# A nanobody against an Ignicoccus DUF211 protein

## The starting design and how it sat

The starting design was a 123-residue nanobody (VHH) directed against a DUF211 domain-containing protein from Ignicoccus.

Target sequence: MGKIKRLLLDTLKPLKGLSIIDIAKEIVDMEGLGRVTIKVDEMDVETVTLSIIVEGDDIDFEKLKAALEERGVVIHSIDEVTAEKE

Starting nanobody: QVQLQESGGGLVQAGSSLRLACAATGSTSSIKSIGWYRQAPGKQRGMVAIIYSNGRTYYADSVKGRFTISRDNAKNTVYLQMNSLKPEDTATYYCHASVRDSSSPNNDKIFYWGQGTQVTVSS

This is the structural model for those sequences.
């Protein structure tokens, strides 16, 4: 069974709330992750859209989604997935 | 390359409805999201509604329940149905599209904007 190594996520969060610096630090500490990159795509008066790249050895998407949502980040789509044979 | 053309703006009374259309041409199969932003004089531009290629929609709180975004894939056209219009909805409405740039190492986003269509809601 293949393992997910990389995800590119199209996301949105409120402008208020946890900073992208704090989100990156907290998310990257999750088991199976090794790197989180967050890029601000667009910002308006209330929201910011983010491209989030998550890299790791065996990414658990459902746990990642829940952790992001707890921090105010809503995933709109998965734009890229990399899997490898174990 | 994507070109966006808005239509359907105008002057209406409060409580009326309008339907905006955004016709997309060019490399439209690569569009990730398309939607509407608006800007009133002296205000920052703000998101109104977005529809993603997977069908997911997102709305600004100020328009939820009154505005509906929809897509006609055969016509490459996105519509914004605006009901129960208020004077606060007066703005220039811009169509906006995003695509992923496959030539970029990290598939960065590229954005396209229409020229805008004026919506004026009188009390």
């Amino acid at each position: 069974m293949g393992k997910i190594k990389r995800l590119l996520l199209d996301t949105l969060k409120p402008l208020k709330g946890l900073s992208i610096i704090d989100i990156a630090k907290e998310i990257v500490d999750m088991e199976g992750l090794g790197r989180v990159t967050i890029k601000v795509d667009e910002m308006d008066v209330e929201t910011v859209t983010l491209s989030i790249i998550v890299e790791g050895d065996d990414i658990d998407f459902e746990k990642l989604k829940a952790a992001l949502e707890e921090r105010g980040v809503v995933i709109h789509s998965i734009d890229e997935v990399t899997a490898e044979k174990e | 390359q994507v070109q966006l053309q808005e239509s359907g703006g105008g002057l209406v009374q409060a409580g009326s409805s309008l339907r905006l259309a955004c016709a997309a041409t060019g490399s439209t199969s690569s569009i990730k999201s398309i939607g509407w932003y608006r800007q009133a004089p002296g205000k920052q531009r703000g998101m109104v509604a977005i529809i993603y290629s997977n069908g997911r929609t997102y709305y600004a709180d100020s328009v939820k329940g009154r505005f509906t975004i929809s897509r006609d894939n055969a016509k490459n056209t996105v519509y914004l149905q605006m009901n129960s219009l208020k004077p606060e909805d007066t703005a220039t409405y811009y169509c906006h599209a995003s695509v992923r740039d496959s030539s970029s190492p990290n598939n960065d986003k590229i954005f396209y904007w229409g020229q805008g269509t004026q919506v004026t809601v009188s009390s």

All structures were computer models, and all binding effects were predicted from them rather than measured. Numbering runs sequentially along each chain, without an antibody scheme.

The nanobody lay mainly across the target's β-strands. In CDR3, Arg100 formed a salt bridge with target Asp79, Asp108 with target Lys39, and Lys109 with target Asp10 and Asp41, while Phe111 rested against target Asp41 and Glu42. In CDR2, Tyr52, Asn54, Arg56 and Tyr58 gathered around target His76. Lys32 of CDR1 paired with target Asp79, and framework Tyr37 joined His96 of CDR3 in hydrogen bonding to target Glu42.

Each variant was built on, and compared with, the best design up to that point, called the template. Substitutions always refer to the binder.

## p.Asn54Gln and p.Thr57His

If p.Asn54Gln and p.Thr57His went ahead together, the prediction ran, the starting design would be far outperformed as a binder.

Binder Asn54 had hydrogen bonded to the backbone of target His76. Glutamine, one methylene longer, lay against target Ser77 and bonded to the backbone of target Ile78. Neither residue at binder position 57 held a steady contact. Elsewhere, framework Met47 settled against target Leu12 and Thr49, and binder Lys32 lost its salt bridge. Glutamine's reach plausibly helped, although the pair shared the credit. Both substitutions entered the template.

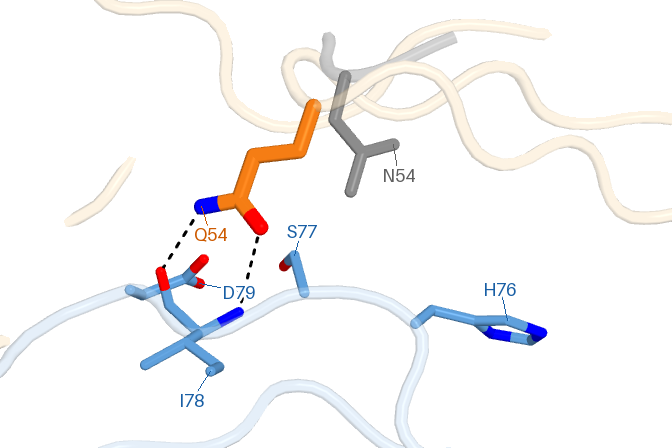
p.Asn54Gln, with the old side chain in gray, the new in orange, and target His76, Ser77, Ile78 and Asp79 in blue. In every panel, a dashed line is a polar contact in that particular model; the text follows the consensus of the predictions, so the two can differ.

## p.Lys32Tyr

Basically, p.Lys32Tyr pushed predicted binding sharply downward.

This CDR1 lysine only grazed target Asp79 in the template, yet the tyrosine variant could not be placed reliably on the target. So faint a contact did not explain the loss, though a flexible cation may have suited the acidic neighborhood better than a bulky ring. Lys32 stayed.

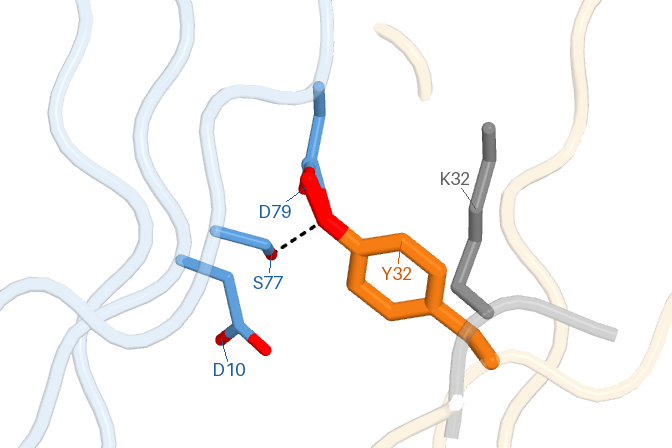
p.Lys32Tyr beside target Asp10, Ser77 and Asp79.

## p.Lys109Arg

The p.Lys109Arg variant came out as a much looser predicted binder than the template.

Binder Lys109 had bridged target Asp10 and Asp41, and with arginine no dependable binding arrangement emerged. Arginine keeps the charge but spreads it over a broad, flat group, so the site probably favored lysine's compact tip. Lysine was retained.

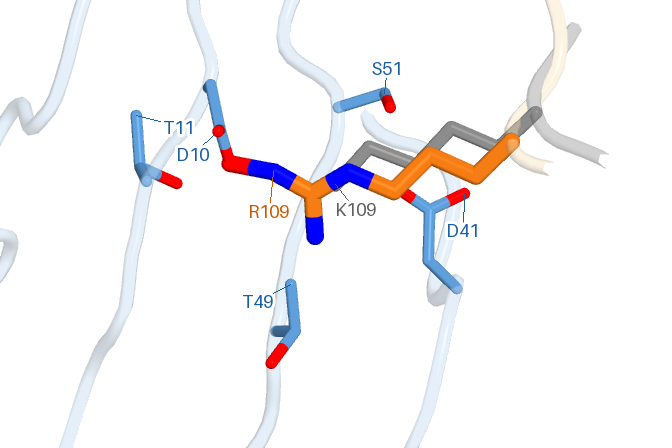
p.Lys109Arg among target Asp10, Asp41, Thr49 and Ser51.

## p.Tyr58Arg and p.Asn107Gln

On evaluation, the variant with p.Tyr58Arg and p.Asn107Gln was predicted to bind more weakly than the template.

In CDR2, Arg58 preserved tyrosine's contact with target Leu12, adding a salt bridge to target Asp44 and a hydrogen bond to target Thr47. In CDR3, Gln107 kept the hydrogen bond to target Glu80 and reached target Leu8. However, binder Met47 came away from target Leu12 and Thr49. New polar contacts must pay for displacing water, and these may not have offset the lost packing. Neither substitution was kept.

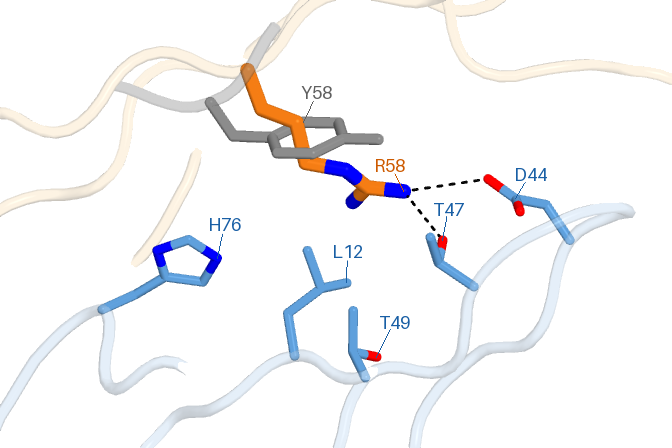
p.Tyr58Arg near target Leu12, Asp44 and Thr47.

## p.Phe111Leu

In comparison to the template, the binder carrying p.Phe111Leu showed a loss of computed affinity.

The CDR3 ring had lain against target Asp41 and Glu42, which leucine hardly reached. Even acidic residues offer carbon surfaces, and a broad ring probably covered them better. Binder Tyr37 also lost its bond to target Glu42, and binder Met47 its packing, despite new contacts from binder Arg45 and Tyr52. Phe111 remained.

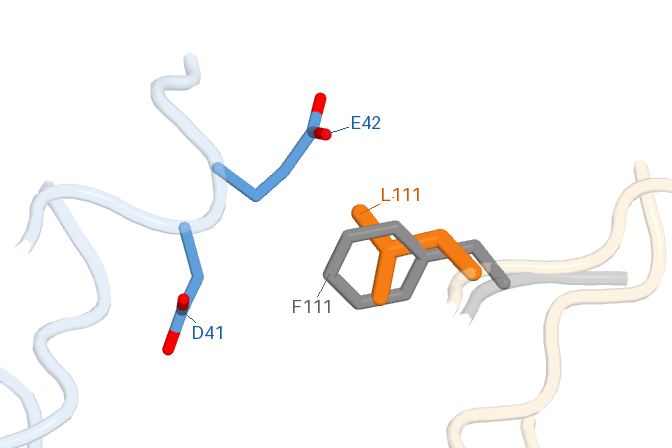
p.Phe111Leu opposite target Asp41 and Glu42.

## p.Arg100Thr

Applied to the template, p.Arg100Thr was predicted to be highly detrimental to binding.

Arg100 of CDR3 had combined packing against target Leu8, a hydrogen bond to target Ser51 and a salt bridge with target Asp79. Short, neutral threonine presumably could not span those partners, and the variant had no convincing docked position. It was set aside.

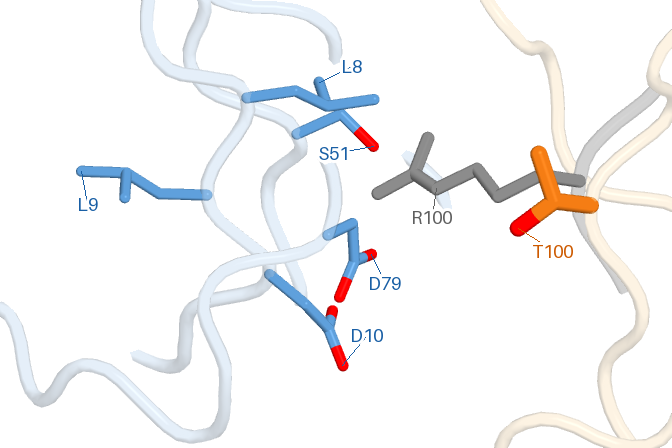
p.Arg100Thr with target Leu8, Ser51 and Asp79.

## p.Gln54Glu and p.Tyr58Pro

If p.Gln54Glu and p.Tyr58Pro were introduced, the template was expected to remain by far the better binder.

Binder Glu54 lost glutamine's bond to the backbone of target Ile78 and merely brushed target His76 and Ser77. Binder Pro58 met target His76 instead of Leu12, and binder Met47 lost its packing. Glutamate lacks glutamine's side-chain hydrogen-bond donor, while proline constrains the backbone, so either could have been responsible. Both were dropped.

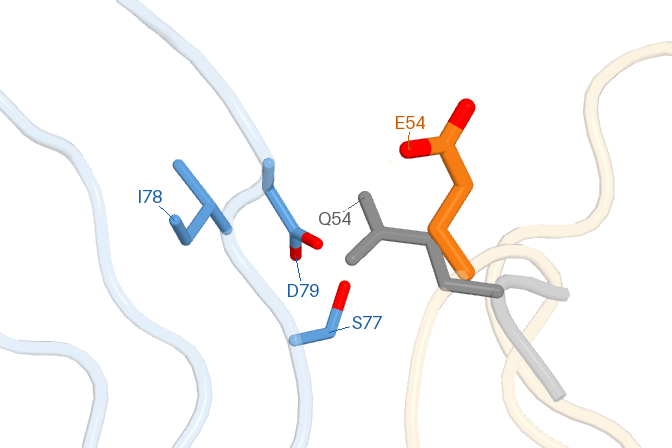
p.Gln54Glu alongside target Ser77, Ile78 and Asp79.

## p.Arg56Asp

In short, p.Arg56Asp moved predicted binding upward.

Arg56 of CDR2 had rested on target His76 but held its positive charge near target Lys65. Aspartate kept the His76 contact and added a hydrogen bond to it. Binder Gln54 gained a bond to target Ser77, while binder Tyr52 lost its bond to target His76. Relief of repulsion, together with the rearranged bonds, was a likely explanation. This variant became the template.

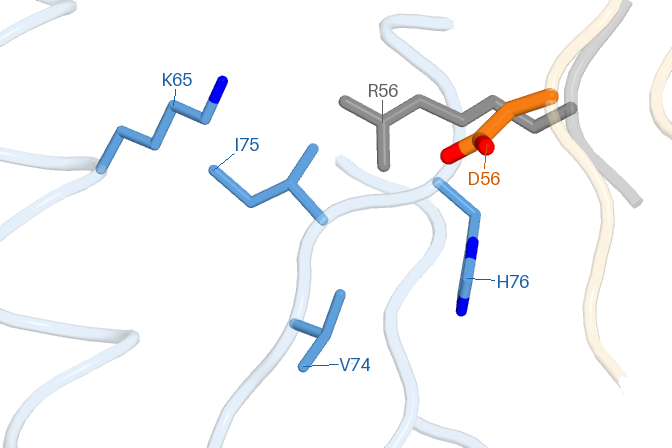
p.Arg56Asp near target Lys65, Ile75 and His76.

## p.Gln54Asn and p.Asn106Ser

For p.Gln54Asn with p.Asn106Ser, the computed outcome was a binder likely far looser than the template.

Binder Asn54 returned to the backbone of target His76, giving up target Ser77 and Ile78. In CDR3, Asn106 had leaned on target Ile53, whereas serine only skimmed target Leu8. Binder Tyr37 and Asp56 also lost hydrogen bonds, although binder Lys32 and Tyr58 gained contacts. Shortening either side chain could have spoiled the fit, and the template stood.

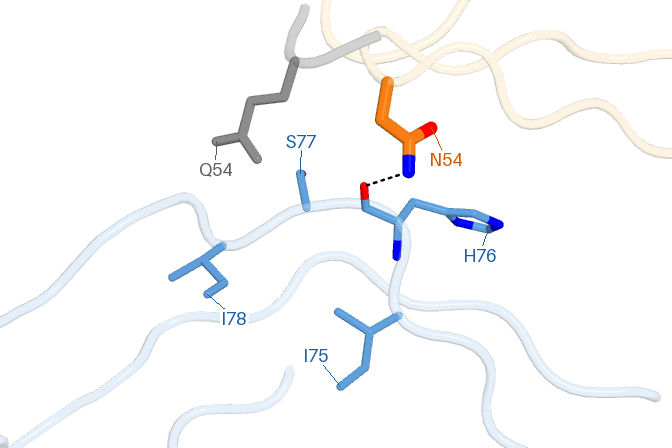
p.Gln54Asn along target residues Ile75 to Ile78.

## p.His57Thr and p.Lys109Arg

Evaluated together, p.His57Thr and p.Lys109Arg gave much weaker predicted binding than the template.

At binder position 57, either residue scarcely met target His76. Binder Arg109 retained the salt bridges to target Asp10 and Asp41 and even added a hydrogen bond to target Ser51, so the contacts did not explain the decline. Arginine's earlier result made it a suspect, without clearing the threonine. Neither was carried forward.

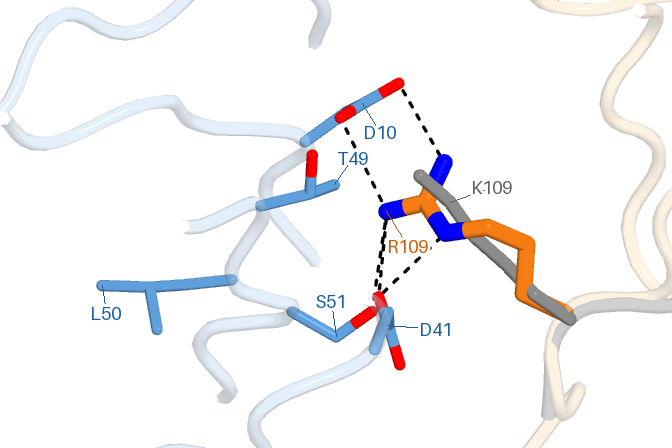
p.Lys109Arg facing target Asp10, Asp41 and Ser51.

## p.Tyr58Leu

Compared with the template, the binder carrying p.Tyr58Leu showed a large loss of predicted affinity.

Leucine still touched target Leu12 and also reached target His76, but binder Met47 lost contact with Leu12. The tyrosine ring may have helped organize this hydrophobic patch, though the contact changes were modest for so large an effect. Tyr58 stayed.

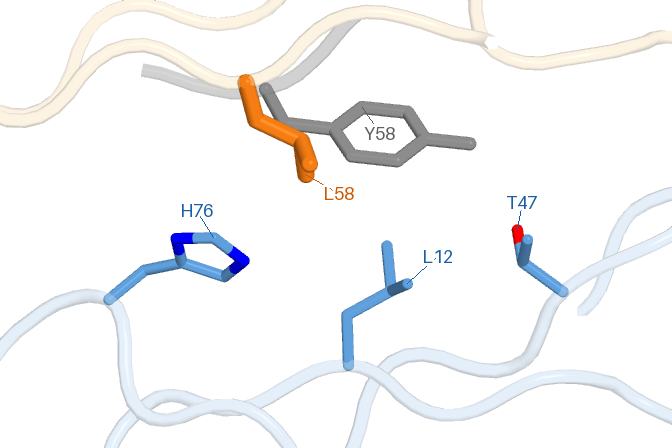
p.Tyr58Leu with target Leu12, Thr47 and His76.

## p.Gln54Met and p.Lys109Asn

Applied together, p.Gln54Met and p.Lys109Asn were predicted to harm binding severely.

No trustworthy complex was obtained. Methionine removed the amide that had bonded to target Ser77 and Ile78, and asparagine removed the charge that had paired with target Asp10 and Asp41. Either loss might have sufficed, and the template was unchanged.

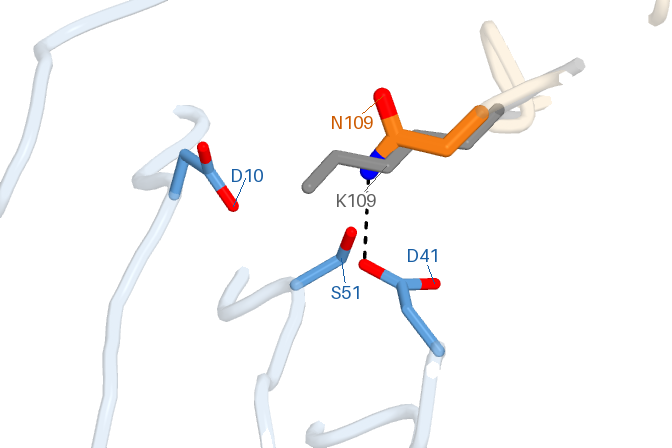
p.Lys109Asn near target Asp10, Asp41 and Ser51.

## p.Asp108Ser

If p.Asp108Ser went ahead, the template was expected to be roughly matched as a binder.

The salt bridge from this CDR3 position to target Lys39 became a hydrogen bond. A neutral polar partner was apparently enough there. With no clear gain, Asp108 remained.

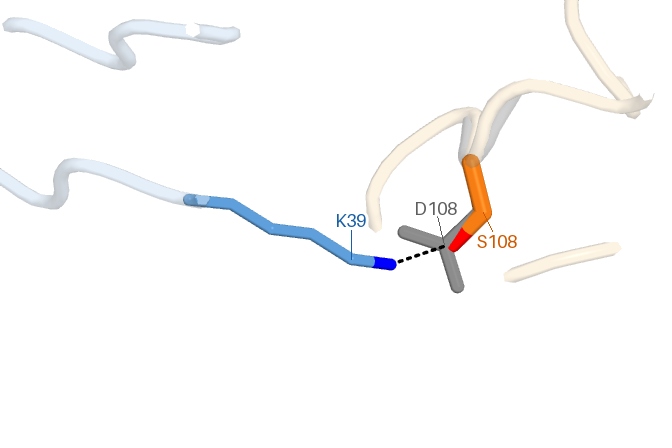
p.Asp108Ser beside target Lys39.

## p.Gln54Trp

Put simply, p.Gln54Trp drove modelled binding steeply downward.

Tryptophan still lay against target Ser77 but lost glutamine's hydrogen bonds to that residue and to the backbone of target Ile78. Binder Asp56 also parted from target His76, although binder Lys32 gained contacts with target Asp10 and Ser77. The bulky indole probably disturbed CDR2's polar fit along the strand, and it was not kept.

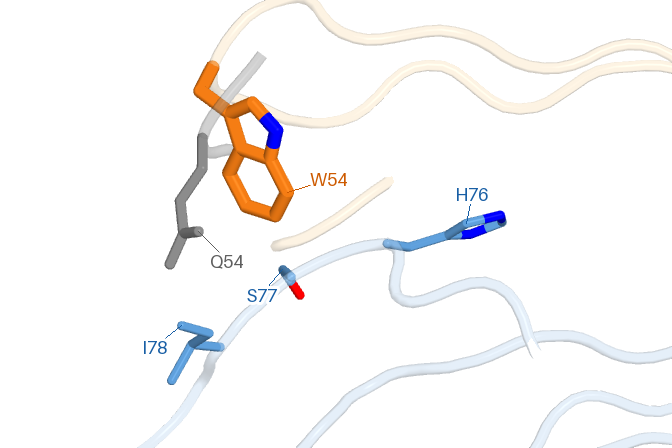
p.Gln54Trp alongside target His76, Ser77 and Ile78.

## p.Lys109Asn and p.Phe111Asn

The predicted outcome for p.Lys109Asn with p.Phe111Asn was a far looser binder than the template.

The variant could not be positioned with confidence. Small neutral amides had replaced both the cation serving target Asp10 and Asp41 and the ring covering target Asp41 and Glu42. This presumably stripped CDR3 of much of its fit to the acidic patch. Both substitutions were discarded.

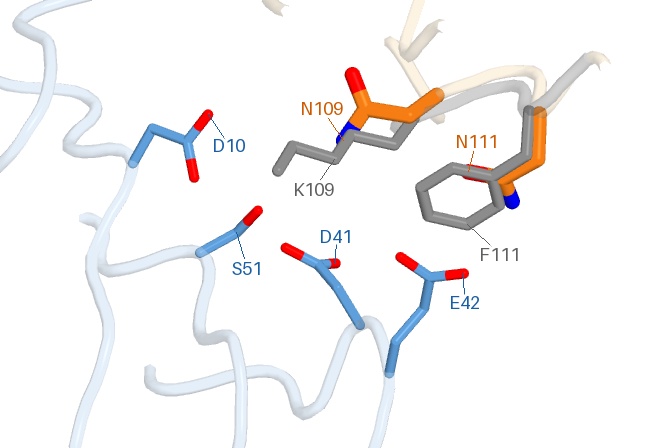
p.Lys109Asn and p.Phe111Asn laid onto the template's pose, with target Asp10, Asp41, Glu42 and Ser51.

## p.Asn107Met

Relative to the template, the binder carrying p.Asn107Met showed essentially no change in computed affinity.

Asparagine's hydrogen bond to target Glu80 gave way to methionine packing against target Leu8 and Glu80. One kind of contact seemed to compensate for the other, and Asn107 stayed.

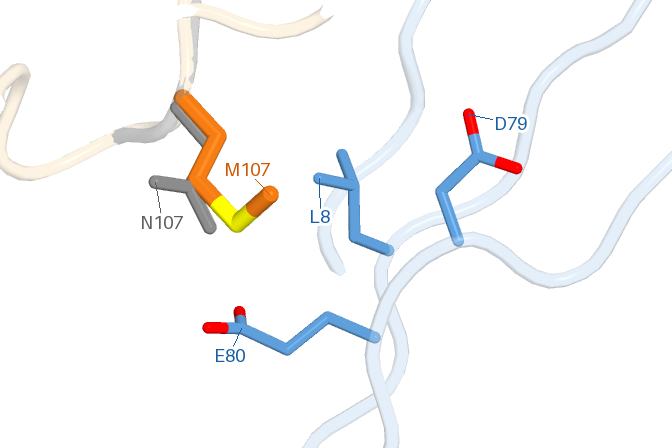
p.Asn107Met near target Leu8, Asp79 and Glu80.

## p.Phe111Ile

Applied to the template, p.Phe111Ile was predicted to be strongly detrimental to binding.

Isoleucine kept contact with target Glu42 but not Asp41. Farther away, binder Gln54 lost its packing against target Ser77 and its bond to target Ile78, and binder Met47 left target Leu12, while binder Tyr52 and Tyr58 gained contacts. As with leucine, removing the ring may have shifted how the whole nanobody sat. Phe111 was retained.

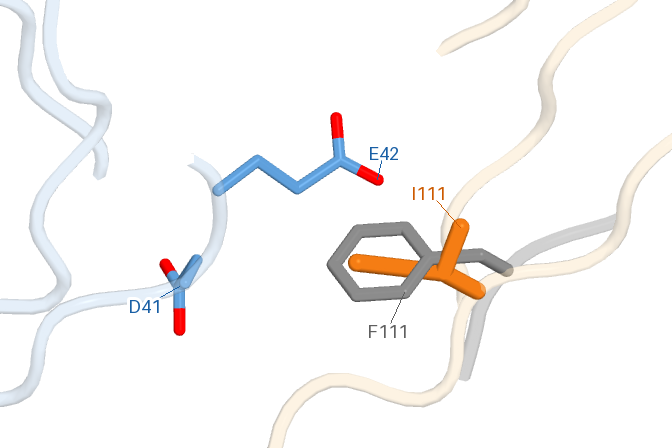
p.Phe111Ile opposite target Asp41 and Glu42.

## The resulting design

The best design carried p.Asn54Gln, p.Arg56Asp and p.Thr57His, all in CDR2. It was predicted to bind far better than the starting design, and its interface was modelled with confidence.

Final sequence: QVQLQESGGGLVQAGSSLRLACAATGSTSSIKSIGWYRQAPGKQRGMVAIIYSQGDHYYADSVKGRFTISRDNAKNTVYLQMNSLKPEDTATYYCHASVRDSSSPNNDKIFYWGQGTQVTVSS

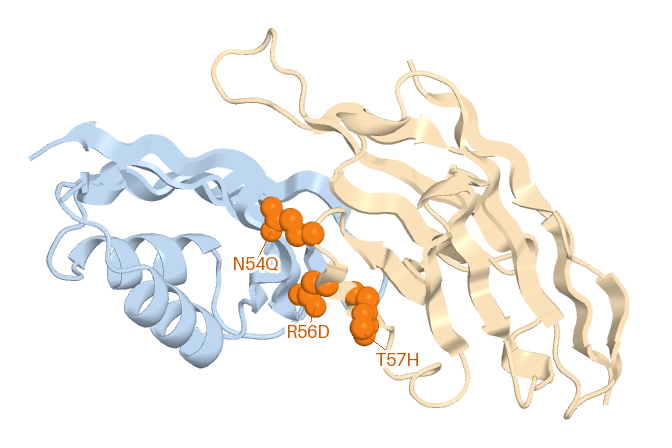
The whole final complex, with the target in pale blue, the binder in pale orange, and side chains differing from the start as orange spheres.

## What this target wanted from a binder

In CDR3, the predictions favored particular shapes as well as complementary charge: a long arginine at 100 spanning target Leu8, Ser51 and Asp79, a lysine at 109 pairing with target Asp10 and Asp41, and a phenylalanine at 111 covering target Asp41 and Glu42. Binder positions 107 and 108 were more forgiving, accepting methionine and serine respectively.

In CDR2, they favored glutamine at 54 for hydrogen bonds to target Ser77 and the Ile78 backbone, aspartate at 56 beside target His76, and tyrosine at 58 sharing target Leu12 with framework Met47. Binder His57 came along, but its own contribution was never isolated.

The predictions argued against tyrosine in place of binder Lys32, great bulk at 54, a positive charge near target Lys65, a short side chain at 100, arginine at 109, and aliphatic replacements for the rings at 58 and 111. Overall, they favored keeping the fit of the whole interface over adding contacts at any one position.